# Editing a minibinder against an Encephalitozoon PHD-type zinc finger protein

The target is a zinc finger PHD-type domain-containing protein from Encephalitozoon.

Target sequence: MHPGYGESIRCYCRLGSEDPDMLHCDTCGNWLHTVCCGFFSNKDRRIPRREFSCFYCTRHITKADSADALFRRILSIVYTEGLKNKVWLCHRLGITEWQSSKQTRKMADEGFIRVVGKHRAISYEVVKTQETKDKIRSYFGA

Starting binder sequence: QSKEELLKRIMRRLYRRRRAILEAIIASSSSDDDDDDDFEYEIYSRFNEYAWELYKELRKKIFGQ

This is the structural model for those sequences.
Amino acid sequence: MHPGYGESIRCYCRLGSEDPDMLHCDTCGNWLHTVCCGFFSNKDRRIPRREFSCFYCTRHITKADSADALFRRILSIVYTEGLKNKVWLCHRLGITEWQSSKQTRKMADEGFIRVVGKHRAISYEVVKTQETKDKIRSYFGA
Amino acid sequence: QSKEELLKRIMRRLYRRRRAILEAIIASSSSDDDDDDDFEYEIYSRFNEYAWELYKELRKKIFGQ
């Protein structure tokens, strides 16, 4: 699939798909996903009021930073839309099946989703308790 | 390439103008607004939403349909 013509989405998760909330870097002029930057939405009070500069402009981005950004984005999407299956997640984010499986396993291991059924009837329940809400907040540094 | 730089220049100018406008509004509105932080926060949030939609419209015009 060809990236969008002339598109300036350069986010830590390394994915060029659009999110509902996007954040502009005043230094480089690129757009990032607000949740990948560690903010819950464009109404997050932690977003700098005067000037926002992304990590590409202020420090070195590591593989761990990119993985954390992707996981925050996945948590946000799954918590609001649910998780139909691993193939759905691939298409929703434009990630590989390997990444989808890895992320699904991580979410299950950390208690954000629960595997229901078995074999060819596997489905997922999103766990929405105070504990999982608190865990999500810690991933966003809140 | 030159079109991408043009678009980035337009958006950067818009964001610089936002800062100036916000500072002027805050300086003039402290007596008119009960909660200046909430007011500033709301304006910033709405501006960012507007800027993203404007960016997409400008990109469409500059790069064609």
């Amino acid at each position: 699939m060809h990236p969008g013509y002339g598109e300036s989405i350069r986010c830590y998760c390394r994915l060029g798909s659009e999110d509902p909330d996007m954040l502009h870097c005043d230094t480089c002029g690129n757009w990032l996903h607000t949740v990948c930057c560690g903010f819950f939405s464009n109404k997050d009070r932690r977003i700098p009021r005067r000037e926002f500069s992304c990590f590409y402009c202020t420090r070195h981005i590591t593989k761990a930073d990119s993985a954390d950004a992707l996981f925050r984005r996945i948590l946000s999407i799954v918590y609001t839309e649910g998780l139909k299956n691993k193939v759905w997640l691939c298409h929703r984010l434009g990630i590989t099946e390997w990444q989808s499986s890895k992320q699904t396993r991580k979410m299950a291991d950390e208690g954000f989703i629960r595997v229901v059924g078995k074999h060819r009837a596997i489905s997922y329940e999103v766990v929405k308790t105070q504990e999982t809400k608190d865990k999500i907040r810690s991933y966003f540094g809140a | 390439q030159s079109k991408e730089e043009l678009l980035k220049r337009i958006m950067r100018r818009l964001y610089r103008r936002r800062r100036a406008i916000l500072e002027a509004i805050i300086a003039s509105s402290s007596s008119d607004d009960d909660d200046d932080d909430d007011f500033e926060y709301e304006i910033y949030s709405r501006f960012n939403e507007y800027a993203w939609e404007l960016y997409k419209e400008l990109r469409k015009k500059i790069f064609g349909q």

All structures and binding changes here come from computational predictions of each variant's interface, not from measurements.

## Step 1: R12E/K56Y

In the starting design, the first baseline, binder R12 on helix 1 hydrogen-bonds to the backbone of target T27, and binder K56 on helix 2 forms a salt bridge with target E18. Replacing both is predicted to be very harmful. The variant cannot be placed reliably on the target. Losing either positive side chain could be responsible.

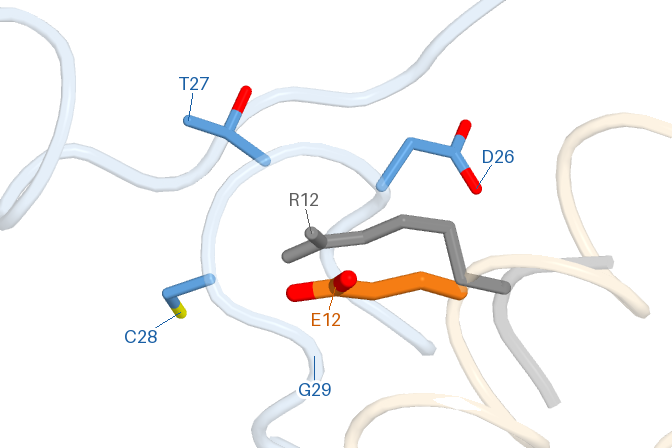
R12E overlaid on the baseline pose near target D26, T27, C28 and G29, with the old side chain gray, the new one orange and target residues blue. The close-ups each come from a single predicted structure, whose polar contacts are dashed; the description keeps to bonds found in a majority of the models.

## Step 2: Y15P/R18K

On helix 1, binder Y15 rests against target H24, while binder R18 pairs with target D26 and hydrogen-bonds to the backbone of target R50. The variant underperforms badly in silico, leaving no dependable binding geometry. Proline probably disrupts the helix as well as removing an aromatic contact, though its effect is not separated from that of R18K.

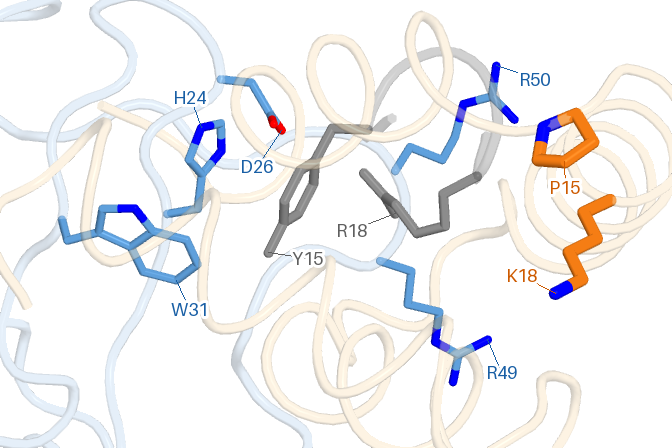
Y15P/R18K overlaid on the baseline pose, with target H24, D26, W31, R49 and R50.

## Step 3: W52F

Binder W52, on helix 2, sits against a largely hydrophobic patch formed by target I9, E18, M22 and W31. Phenylalanine outperforms it in silico, and this variant becomes the baseline.

F52 touches the same residues. Elsewhere, binder K8 gains contacts with target C28 and G29, while binder R18 loses its links to target D26 and R50. The smaller ring may fit the patch more comfortably and let the helices settle differently.

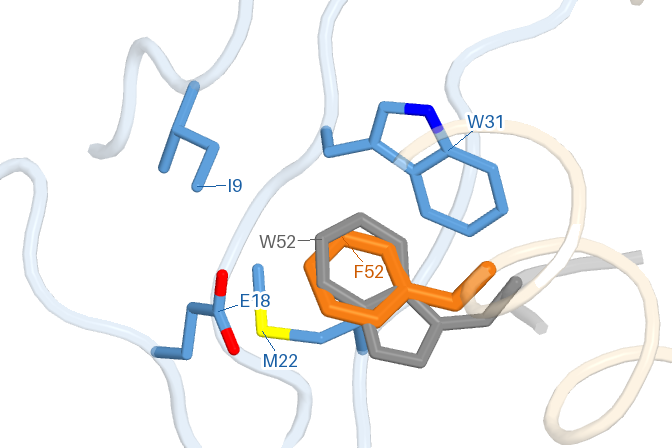
W52F among target I9, E18, M22 and W31.

## Step 4: A51F

The neighboring binder residue, A51, only grazes target W31. A phenylalanine here is predicted to be strongly harmful and is dropped. Despite its size, F51 also makes little contact with W31, while binder Y15 loses its packing on that residue and binder R59 loses a salt bridge to target E18. The extra bulk may disturb the surrounding interface.

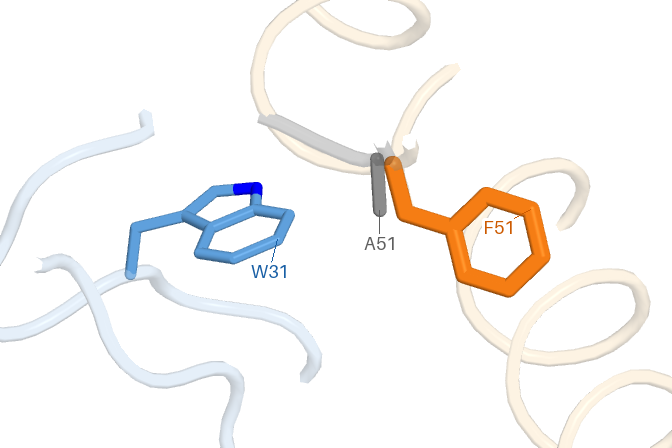
A51F beside target W31.

## Step 5: Y41D

Binder Y41, on helix 2, lies against target K43 and R45 and hydrogen-bonds to the R45 backbone. Aspartate is predicted to be harmless but no better, so the baseline stands. D41 still touches target R45 and forms salt bridges with both R45 and R49. On this basic loop, charge pairing seems to compensate for the lost ring.

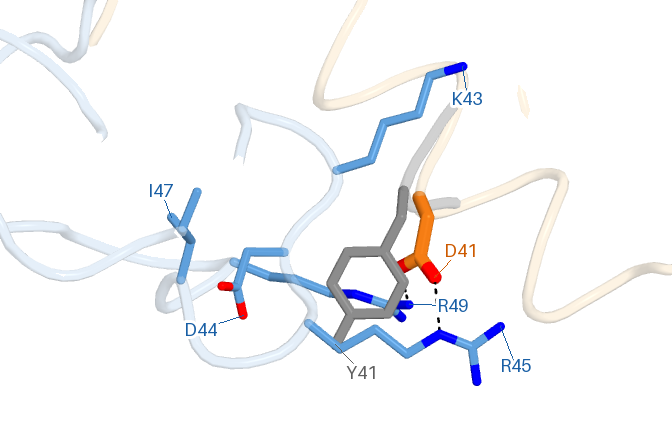
Y41D with target K43, D44, R45, I47 and R49.

## Step 6: D38L/F52L

Leucines replace binder D38, which forms a salt bridge from helix 2 to target R45, and binder F52, which covers target I9, E18, M22 and W31. In silico the pair underperforms by a wide margin and is discarded. No trustworthy pose emerges. The cause could be the missing charge, the missing flat ring or both.

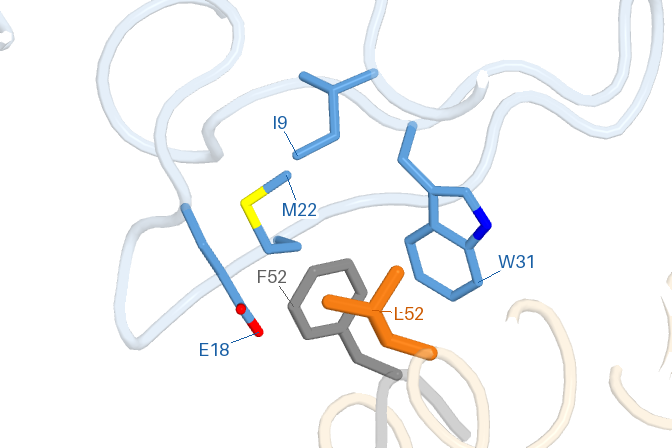
F52L with target I9, E18, M22 and W31.

## Step 7: R12E/F63Y

In this baseline, binder R12 hydrogen-bonds to the backbone of target D26, T27 and C28, and binder F63, near the end of helix 2, brushes target Y5. Together the edits are predicted to be highly harmful, and neither is kept.

Neither new residue holds a stable contact, and binder K8 loses its hydrogen bond to target N30. Glutamate cannot donate hydrogen bonds to backbone carbonyls as arginine does. That makes R12E the shared suspect here and in step 1, although neither step tests it alone.

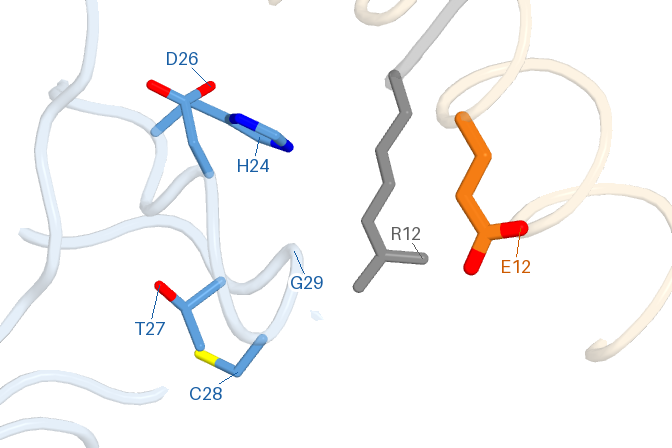
R12E near target H24, D26, T27, C28 and G29.

## Step 8: M11Q/E40D/F52Q

Binder M11, on helix 1, lightly touches target H24 and W31. On helix 2, binder E40 pairs with target R49, and binder F52 occupies the patch around target M22 and W31. The triple edit severely underperforms the baseline in silico, and its position on the target is uncertain. A polar amide on the hydrophobic patch is a plausible cause, but the other edits may contribute.

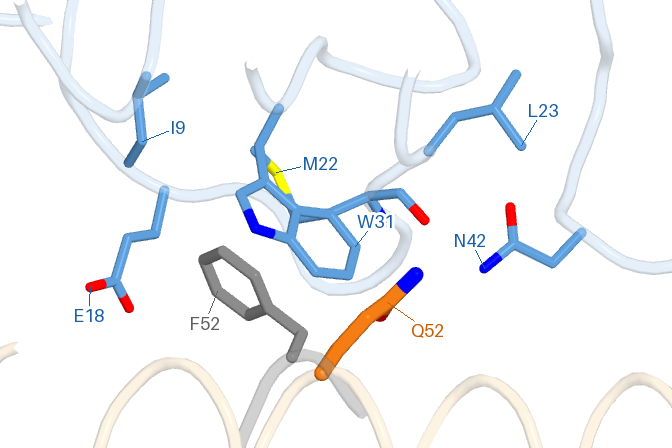
F52Q overlaid on the baseline pose, with target I9, E18, M22, L23, W31 and N42.

## Step 9: N48R

Binder N48, midway along helix 2, makes only glancing contact with target M22, L23, W31 and N42. Arginine is predicted to be helpful and joins W52F in the baseline. R48 hydrogen-bonds to the backbone of target N42 and lies against N42 and I47. Its longer side chain apparently spans a gap that asparagine leaves open.

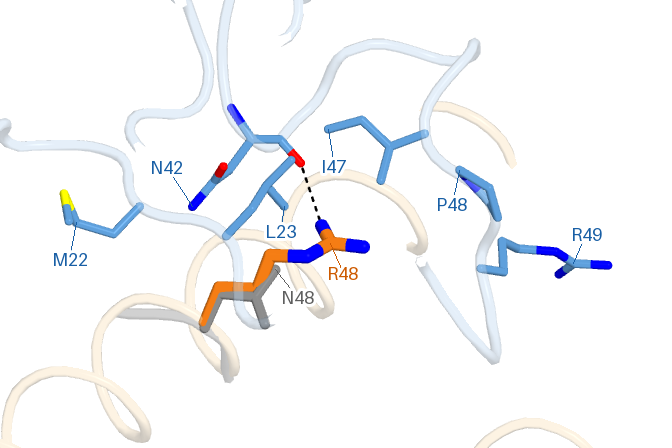
N48R with target M22, L23, N42, I47, P48 and R49.

## Step 10: A51V/F52Y/F63L

Binder A51 now rests on target W31, binder F52 on target I9, E18, M22 and W31, and binder F63 on target E7. Changing all three is predicted to be harmful, so the baseline holds.

V51 keeps its contact. Y52 gains a hydrogen bond to target E18 but leaves target I9, and L63 has no lasting partner. Reduced packing on the target's N-terminal loop may outweigh the new bond, though no single edit can be blamed.

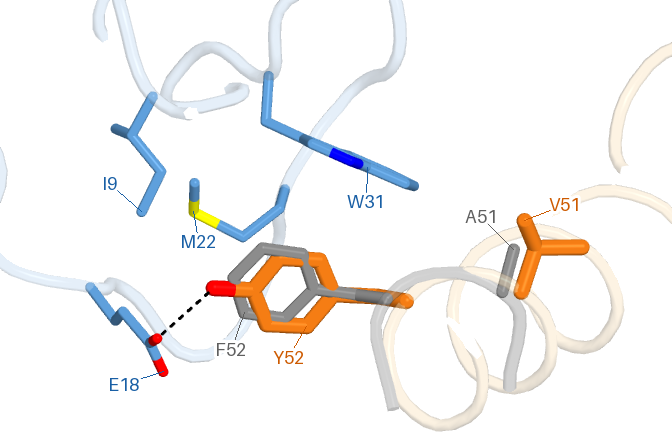
A51V/F52Y with target I9, E18, M22 and W31.

## Step 11: Y41D/Y55F

Binder Y41 leans on target K43 and R45. Farther along helix 2, binder Y55 contacts target S8, I9 and W31 and hydrogen-bonds to the backbone of target E7. This combination outperforms the baseline in silico, and both edits carry forward.

D41 retains the packing and adds salt bridges to target R45 and R49. F55 stays on target S8 and W31 without the hydrogen bond, while binder R59 and F63 gain contact with target G4 and P3, respectively. Y41D alone is neutral in step 5, which hints at a role for Y55F, but that comparison lacks R48 and cannot settle the credit.

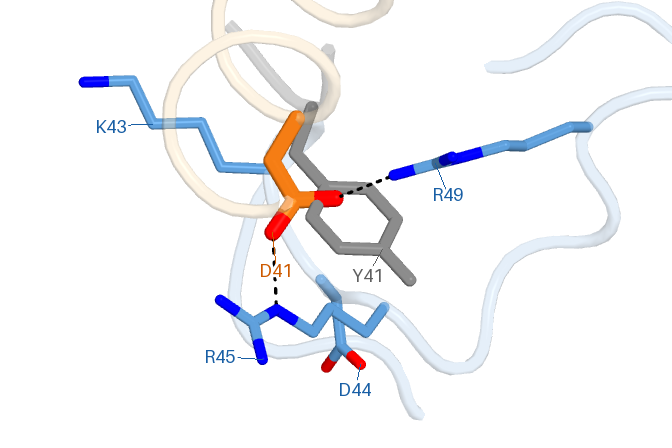
Y41D beside target K43, D44, R45 and R49.

## Step 12: Y44R/E49Q

On helix 2, binder Y44 lies against target R49, and binder E49 has no consistent partner. The edits are predicted to be harmless, with no gain, and are not adopted. R44 still packs against target R49 despite their like charges, and binder Q49 hydrogen-bonds to target D21. Binder E40 and D41 lose their salt bridges to target R49, so gains and losses may cancel.

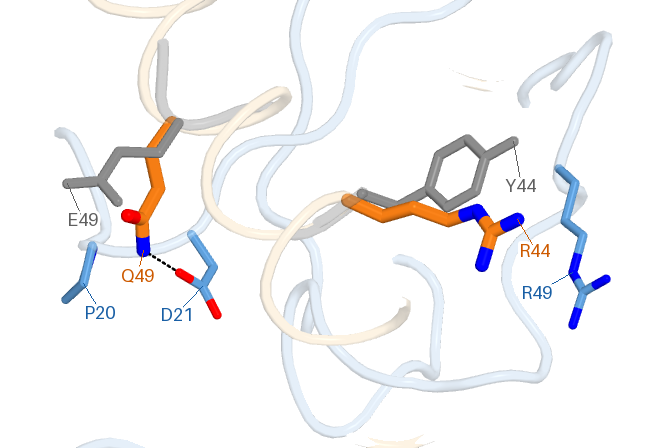
Y44R/E49Q with target P20, D21 and R49.

## Step 13: S45T

Binder S45, on helix 2, nestles against target N42 and K43. Threonine underperforms sharply in silico and is rejected. T45 touches target K43 and hydrogen-bonds to the backbone of target N42, so the contacts do not explain the drop. A branched side chain may be awkward at this close approach, or in the helix itself.

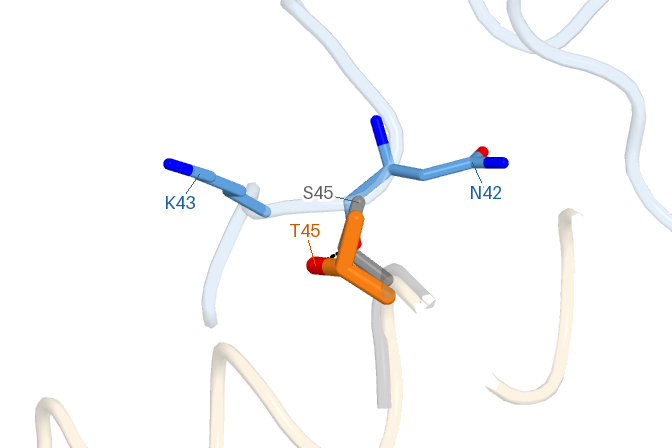
S45T beside target N42 and K43.

## Step 14: Y44R

Binder Y44, which rests on target R49, now changes by itself. The variant performs about level with the baseline in silico and does not replace it. As in step 12, R44 keeps the packing while binder E40 and D41 lose their salt bridges to target R49. Contact along the long side chain may matter more here than the unfavorable charge.

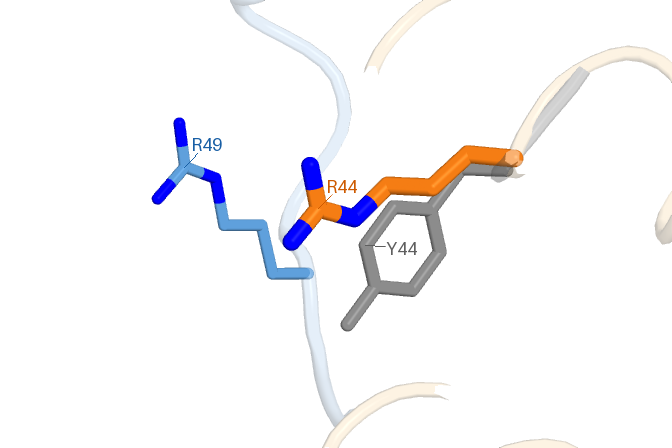
Y44R beside target R49.

## Step 15: D37E/Y44R/G64A

All three positions are on helix 2. Binder D37 just reaches target R45 and R49, binder Y44 lies on target R49, and binder G64 skims target P3. The set is predicted to be helpful and becomes the baseline.

E37 forms a salt bridge with target R45, R44 behaves as before, and A64 remains at the fringe of target P3. Since Y44R alone is neutral, the gain seems to need at least one of the other edits. Glutamate's longer reach and alanine's preference for helices are both plausible contributors.

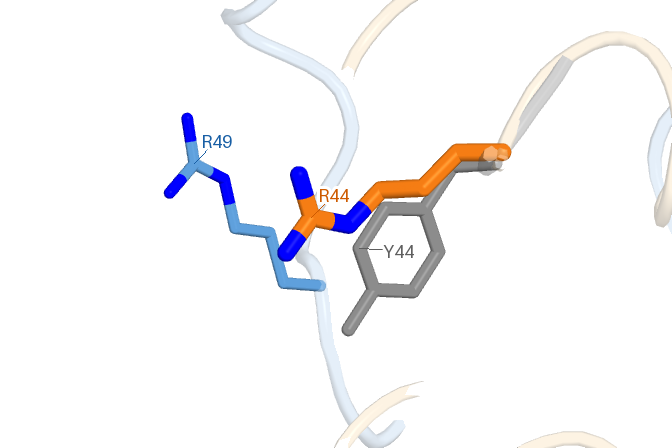
Y44R, from the triple edit, with target R49.

## Step 16: M11F/E42D/S45G

Binder M11 has marginal contact with target H24 and W31. On helix 2, binder E42 pairs with target K43, and binder S45 sits against target N42 and K43. The combination is predicted to be neutral, leaving the baseline unchanged.

F11 packs against target H24 and W31, D42 preserves the salt bridge, and G45 retains only faint contact. Binder E4 and K8 lose contacts with target S8, which may offset the added aromatic packing.

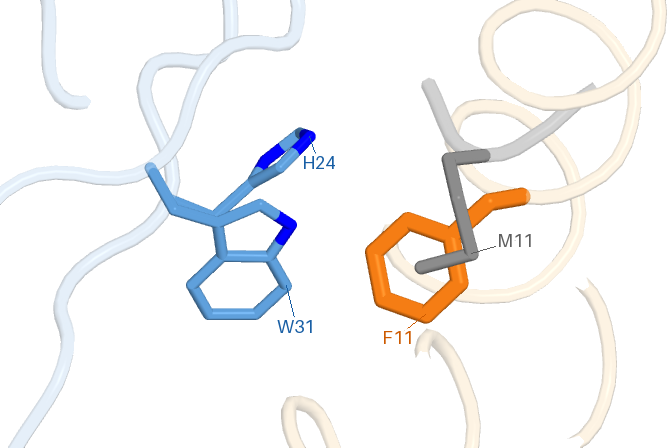
M11F with target H24 and W31.

## Step 17: R44N

Binder R44 lies alongside target R49, with their positive charges close together. Asparagine underperforms in silico, so arginine stays. N44 removes the repulsion but scarcely reaches target R49, and binder R12 and R16 lose contacts with target G29 and D26, respectively. Because tyrosine and arginine perform alike, this position seems to need a side chain large enough to pack, more than any particular charge.

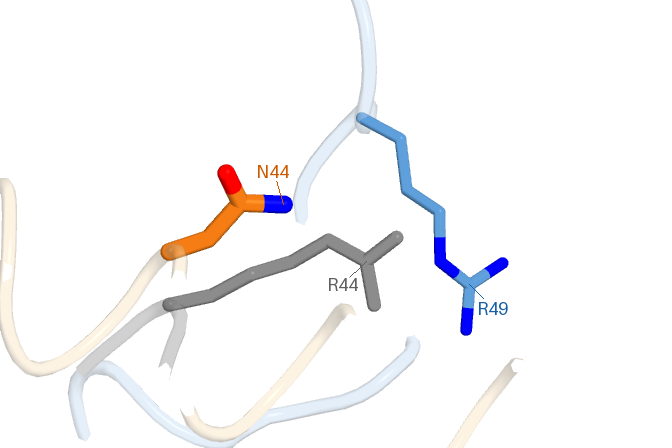
R44N near target R49.

## Step 18: S45G

Binder S45, in contact with target N42 and K43, becomes glycine with no accompanying edits. This is predicted to be harmless but brings no advantage, and serine is retained. G45 hardly contacts either residue. Taken with step 13, this suggests that staying small matters more here than serine's own contacts.

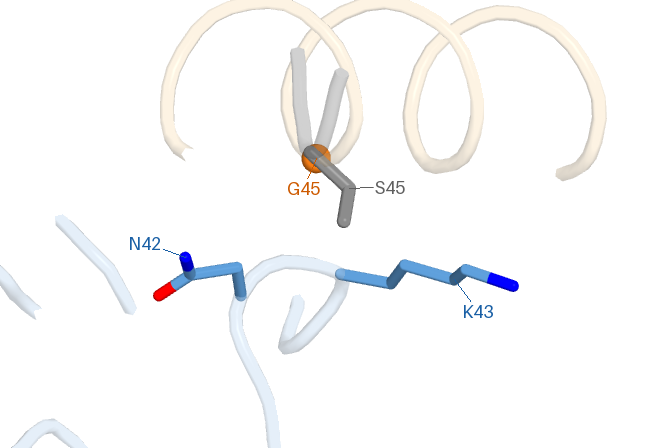
S45G beside target N42 and K43.

## The resulting design

The best design is the baseline from step 15, carrying D37E/Y41D/Y44R/N48R/W52F/Y55F/G64A. It greatly outperforms the starting binder in silico, and its interface is predicted with confidence.

Final binder sequence: QSKEELLKRIMRRLYRRRRAILEAIIASSSSDDDDDEDFEDEIRSRFREYAFELFKELRKKIFAQ

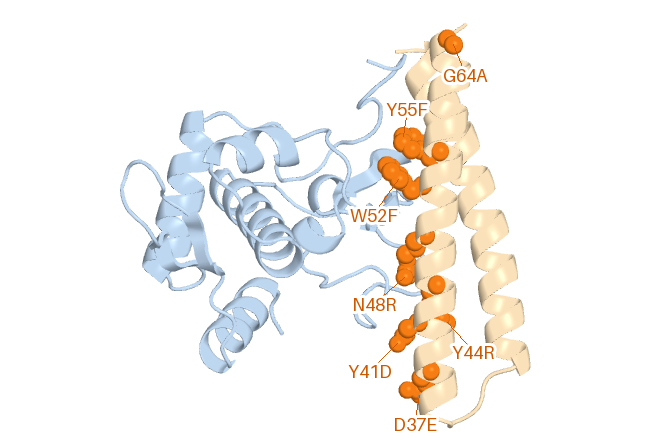
The whole final complex, with the target pale blue, the binder pale orange and side chains that differ from the start shown as orange spheres.

## What this target wants from a binder

The predictions favor an aromatic core around target W31. Binder F52 covers target I9, E18, M22 and W31, with binder Y15, A51 and F55 also packing against W31. Phenylalanine is preferred to tryptophan at binder position 52, while position 51 does best as alanine among the residues tried.

Facing the target's basic K43 and R45, the favored design presents acidic side chains at binder positions 37, 38, 41 and 42. Nearby, reach appears important: binder R48 extends to target N42 and I47, and either tyrosine or arginine at binder position 44 packs against target R49. Binder position 45 suits serine or glycine.

Elsewhere, the modelled interface uses basic binder residues. K8 and R12 hydrogen-bond to target N30 and the C28 backbone, respectively, binder R16 and R19 engage target D26 and E51, and binder K56 pairs with target E18. Binder R59 and F63 lie against the target's N-terminal loop.

The clearest things to avoid in the binder, each predicted to be harmful alone, are phenylalanine at 51, threonine at 45 and asparagine at 44. Glutamate at 12, proline at 15 and nonaromatic residues at 52 also look unfavorable, although that evidence comes only from combined edits.